Designing a minibinder for an acidic patch on RraA

A surface crowded with carboxylates poses an awkward problem for a binder. Positive side chains can pair with them, but water competes for every charge, and there is little nonpolar surface to bury. This site on Escherichia coli Regulator of ribonuclease activity A (RraA) is such a place, with a few greasy side chains set among aspartates and glutamates. All structures and outcomes here are computed, and none has been checked by experiment.

The target sequence is: MKYDTSELCDIYQEDVNVVEPLFSNFGGRASFGGQIITVKCFEDNGLLYDLLEQNGRGRVLVVDGGGSVRRALVDAELARLAVQNEWEGLVIYGAVRQVDDLEELDIGIQAMAAIPVGAAGEGIGESDVRVNFGGVTFFSGDHLYADNTGIILSEDPLDIE

The starting binder is: DEEYRARMRAYKRFKKRLERQWLREHRQLKAQGASPAELRAFKRYIRQQYQLLRELKRRIEAQ

The binder meets the site with two helices. On the first, Lys15 forms a salt bridge with target Asp15, Arg20 with target Asp159, and Arg27 and Lys30 with target Glu7, while Leu23 lies against target Ile11. On the second, Lys43 and Arg54 pair with target Asp10 and Glu14 respectively, and Tyr50 hydrogen bonds to the backbone of target Ile11. Each candidate mutates the parent sequence, meaning the best binder so far, and is compared with it.

How is predicted binding affected by K15N/L23Y? It isn't, really. The mutations remove the charge facing target Asp15 and put a larger ring where leucine meets target Glu7, Ile11 and Ile160. The candidate cannot be placed reliably on the target, so its contacts are unknown, and the parent sequence stays.

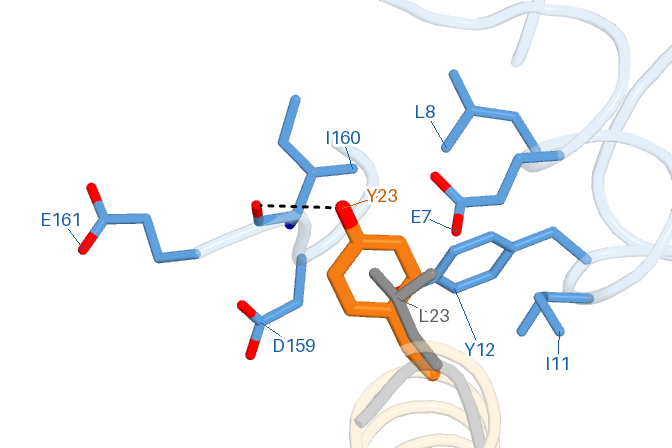
L23Y is shown with the old side chain in gray, the new one in orange, and target residues including Glu7, Ile11 and Ile160 in blue. The close-ups each come from a single predicted structure, whose polar contacts are dashed; the discussion ignores those that don't recur across predictions.

Is H26Y a gain, a loss or a wash? A predicted gain. On the first helix, histidine hydrogen bonds to target Glu7 and touches target Ile11. Tyrosine gives up that bond and rests against both residues, which suggests that covering them with a larger ring is worth more. This becomes the parent sequence.

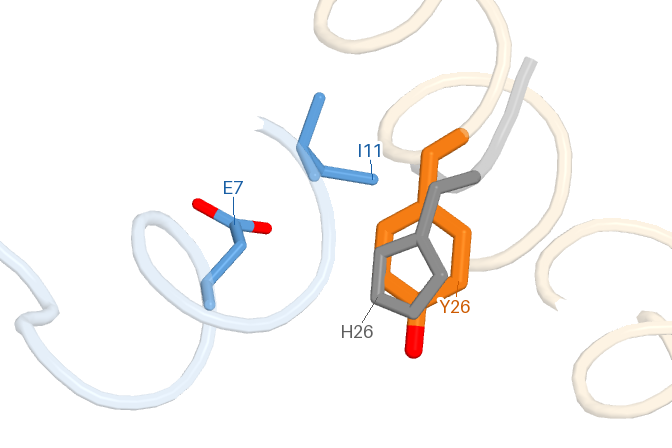
H26Y is shown beside target Glu7 and Ile11.

After R54N, does the binder hold the target more or less tightly? Apparently neither, in the prediction. The second helix trades its salt bridge to target Glu14 for a hydrogen bond, and binder Lys16 loses contact with target Asp156. A neutral partner seems adequate for that glutamate, but the mutation is not kept.

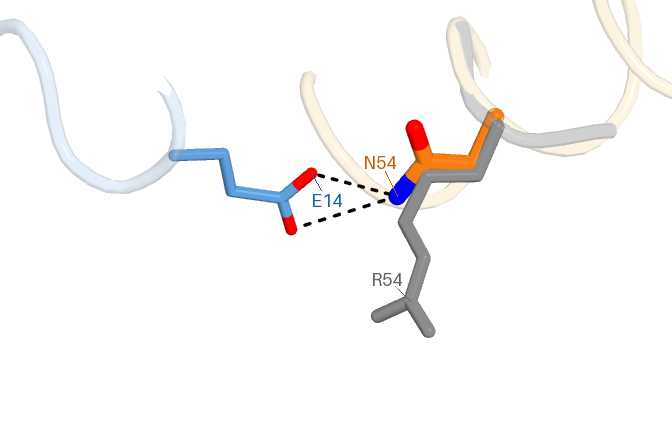
R54N is shown beside target Glu14.

Which way does computed binding move with K16N/Y26T/Y50N? Sharply downward. In the parent sequence, Lys16 touches target Asp156, Tyr26 covers target Glu7 and Ile11, and Tyr50 bonds to the target backbone while lying along target Gln13 and Glu14. Losing both rings may strip away much of the packing, but no trustworthy arrangement emerges to show this. The candidate is dropped.

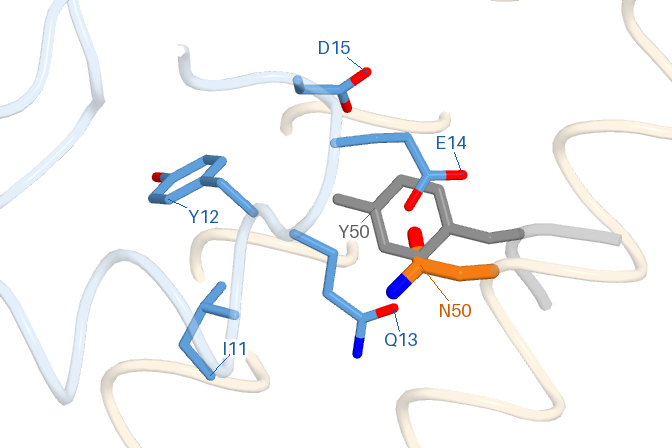
Y50N is shown with the target stretch from Ile11 to Asp15.

Is binding lost with R24K/K43I? No, it is predicted to improve. On the first helix, Arg24 only grazes target Glu161, and lysine finds no lasting partner. On the second, Ile43 stays against target Asp10 without the old salt bridge. These contacts do not explain the gain, and neither mutation can take sole credit. Both enter the parent sequence.

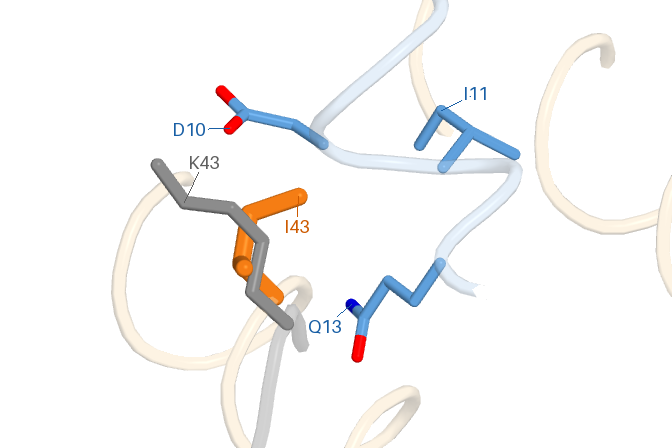
K43I is shown with target Asp10, Ile11 and Gln13.

What does K16R/I43K do to expected binding? Very little. Arg16 keeps the lysine's salt bridge to target Asp156 but leans on target Tyr12 instead, and binder Arg20 gains a bond to the backbone of target Pro157. Lys43 restores the salt bridge to target Asp10, so that pairing looks optional. The parent sequence stands.

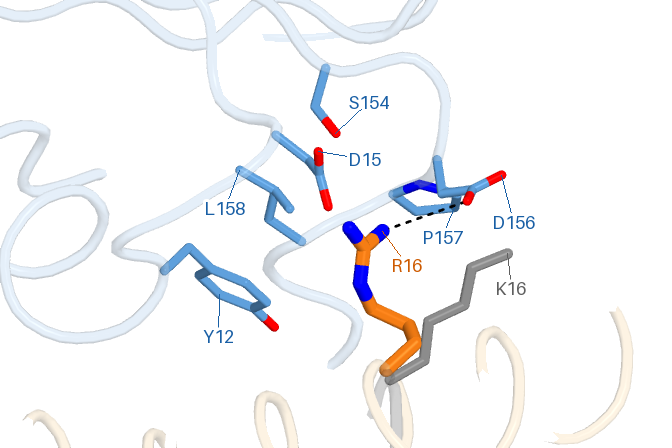
K16R is shown with target residues including Tyr12, Asp15 and Asp156.

A quick check on Y45F: gain, loss or wash? A computed wash. Neither ring at this second-helix position engages the target steadily, so the hydroxyl probably has little to contribute. Binder Leu23 picks up contact with target Tyr12, but the mutation is left behind.

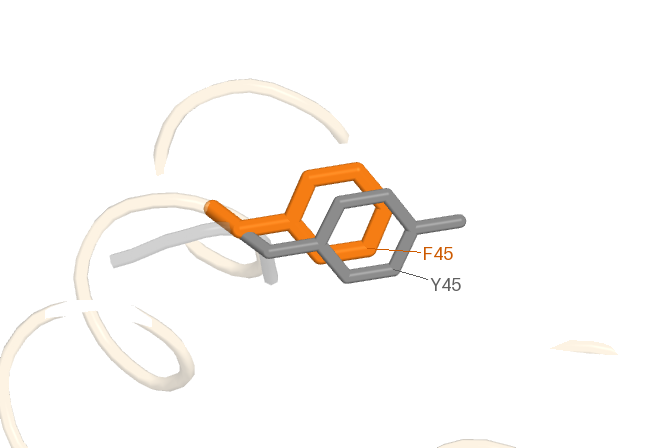
Y45F is shown with no target residue close enough to draw.

Does R20H/R27K/K30Q bind more or less tightly? Less tightly, the prediction says. His20 bonds to target Tyr12 and touches target Leu158 and Asp159, but the salt bridge is gone. Lys27 still pairs with target Glu7, without arginine's packing or its bond to the backbone of target Ile160. Gln30 offers Glu7 only a hydrogen bond, and binder Leu23 loses touch with that glutamate. Less positive charge along the first helix is a plausible cause, and the candidate is set aside.

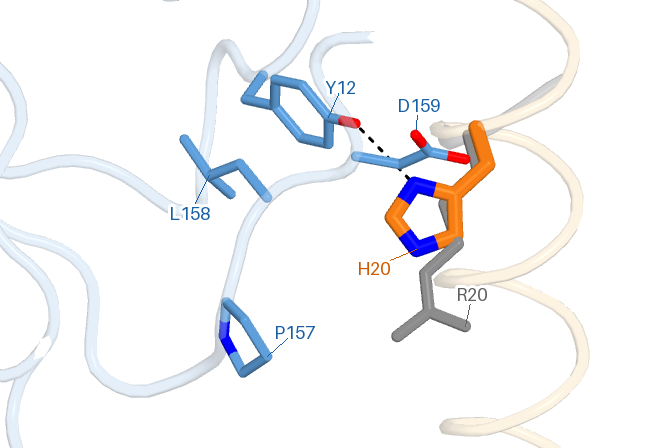
R20H is shown with target Tyr12, Pro157, Leu158 and Asp159.

In which direction does E19Q/E25R/I46V take binding? Upward, as modelled. On the first helix, Gln19 keeps the contact with target Tyr12 and adds a hydrogen bond to target Asp15, plausibly replacing repulsion between acids with an attraction. Position 25 has no stable contact before or after, though arginine makes the binder more positive. On the second helix, Val46 only brushes target Ile11 and Gln13, where isoleucine sits firmly against Ile11. Meanwhile, binder Tyr26 gains packing and a hydrogen bond with target Asp10, and binder Tyr50 leaves target Glu14. The mutations share the credit and all join the parent sequence.

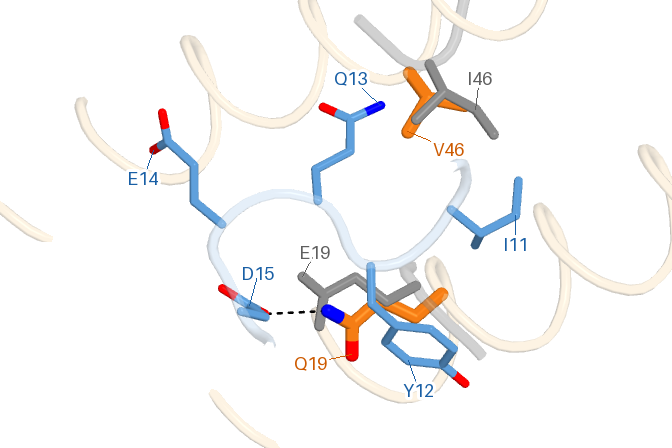
E19Q and I46V are shown with the target stretch from Ile11 to Asp15.

Does Y26H/Y50N cost any binding? Yes, predicted binding falls steeply. His26 bonds to target Glu7 but gives up target Asp10 and Ile11. Asn50 keeps the backbone hydrogen bond yet no longer reaches target Tyr12. Salt bridges shift too, with binder Arg27 replacing Arg20 at target Asp159. Since both new residues still make hydrogen bonds, the missing tyrosine packing is a likely cause. The parent sequence keeps its tyrosines.

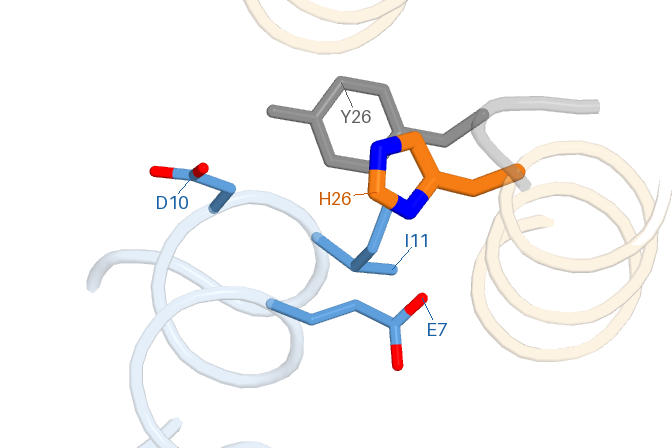
Y26H is shown with target Glu7, Asp10 and Ile11.

How does modelled binding respond to Y4F? Hardly at all. This position near the start of the first helix makes no regular contact with either ring in place, and the mutation is not carried forward.

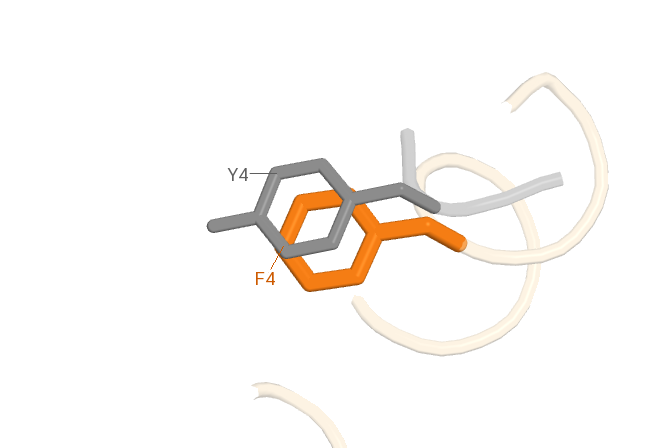
Y4F is shown with no target residue near enough to include.

Does V46N come out as a gain, a loss or a wash? A predicted loss. Asparagine replaces valine's light touch with a hydrogen bond to the backbone of target Ile11, and binder Phe42 also comes against that residue. The new bond may not repay the cost of taking an amide out of water beside a greasy side chain. Valine stays.

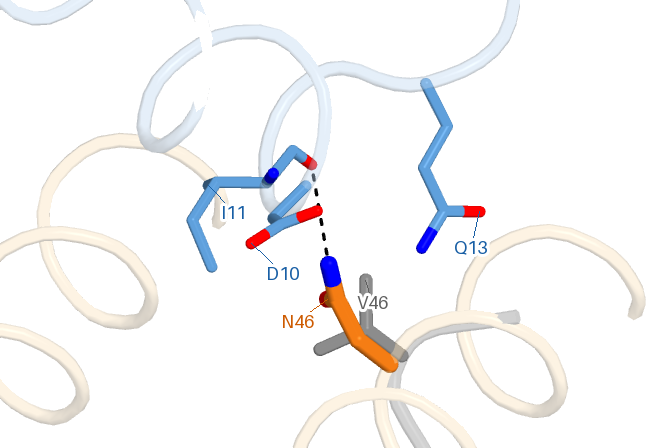
V46N is shown with target Asp10, Ile11 and Gln13.

With R13Q/L39M/Q51A, is the grip tighter or looser? Neither, as computed. These positions, spread over both helices, have no consistent target partner before or after. Elsewhere, binder Lys30 switches from target Glu7 to Asp4, binder Arg20 gains target Glu161, and binder Arg54 lets go of target Glu14. The reshuffle brings no clear benefit, so the parent sequence remains.

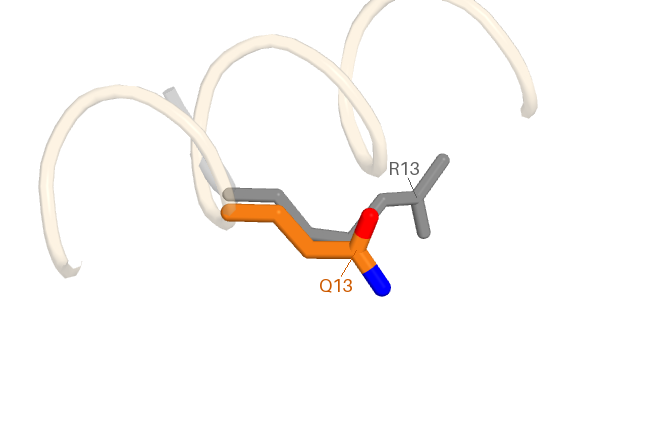
R13Q is shown with no target residue within drawing range.

Where does predicted binding go with K24Y/R27M? Downward. Tyr24 merely skims target Glu161, while Met27 turns to target Tyr3 and abandons arginine's packing and salt bridge with target Glu7. Binder Arg20 also loses target Asp159. New contacts elsewhere apparently fail to compensate, and neither mutation is kept.

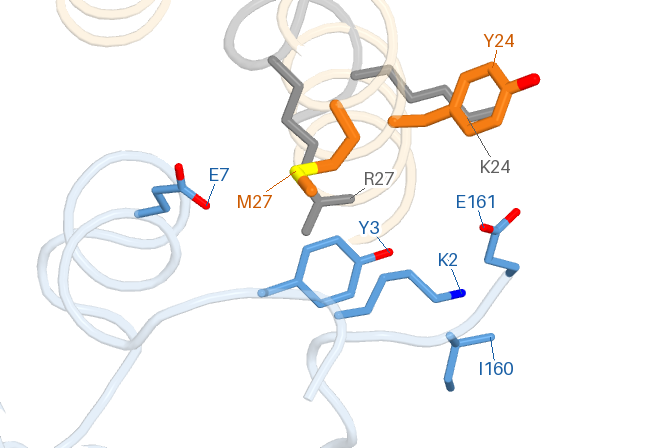
K24Y and R27M are shown with target residues including Tyr3, Glu7 and Glu161.

Is binding lost with V46L? Yes, it is expected to decline. Leucine makes fuller contact with target Ile11 than valine does, but binder Tyr26 no longer rests against target Asp10. Extra bulk here may disturb the neighboring fit, so valine is retained.

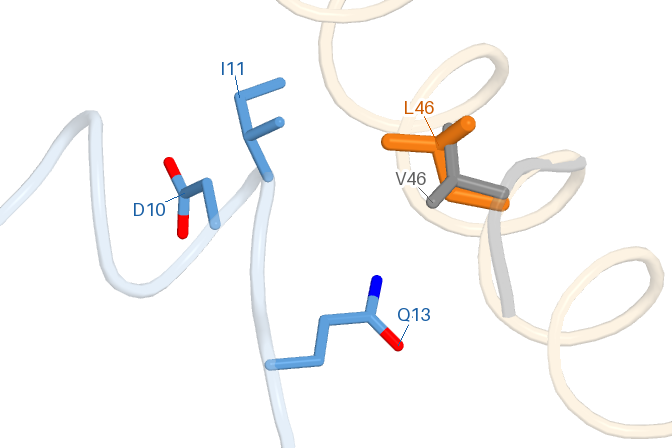
V46L is shown with target Asp10, Ile11 and Gln13.

How does Q19L affect predicted binding? Negatively, and by a lot. Leucine still touches target Tyr12 but cannot hydrogen bond to target Asp15. Binder Tyr26 also loses its bond to target Asp10, and binder Arg20 cedes target Asp159 to Arg27. This single mutation suggests that the glutamine's amide helps seat the whole helix, and the candidate is discarded.

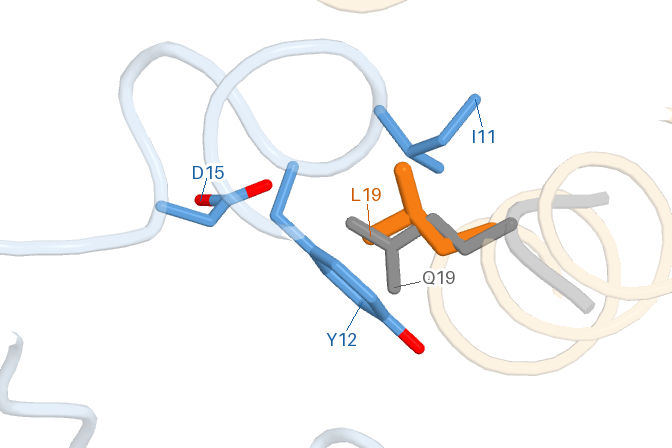
Q19L is shown with target Ile11, Tyr12 and Asp15.

The best design overall carries E19Q/R24K/E25R/H26Y/K43I/I46V. It is predicted to bind far better than the start, with moderate confidence in its modelled interface.

Its sequence is: DEEYRARMRAYKRFKKRLQRQWLKRYRQLKAQGASPAELRAFIRYVRQQYQLLRELKRRIEAQ

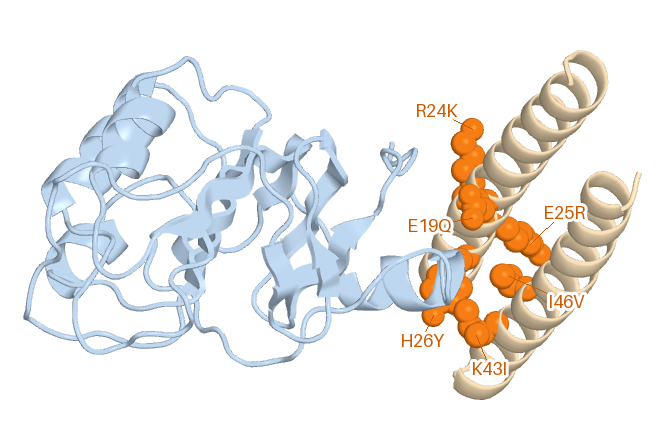
The final complex is shown with the target in pale blue, the binder in pale orange, and side chains that differ from the start as orange spheres.

The predictions favor a binder that covers target Ile11 and Tyr12 with uncharged side chains and meets the surrounding acids with positive ones. Binder Leu23, Tyr26 and Tyr50 supply the cover, with the tyrosines adding hydrogen bonds, although Tyr50 is never tested alone. Binder position 19 does best with a neutral hydrogen bond donor, glutamine, facing target Asp15. Position 46 prefers small, nonpolar valine to leucine or asparagine.

Among the binder's charges, the predictions favor keeping Arg20, Arg27 and Lys30 as a group opposite target Asp159 and Glu7. Salt bridges from positions 15, 43 and 54 look more dispensable, and mutations confined to positions away from the interface change little. The things to avoid are shrinking both interface tyrosines, putting leucine at position 19, and trading the first helix's interface arginines for shorter or neutral side chains.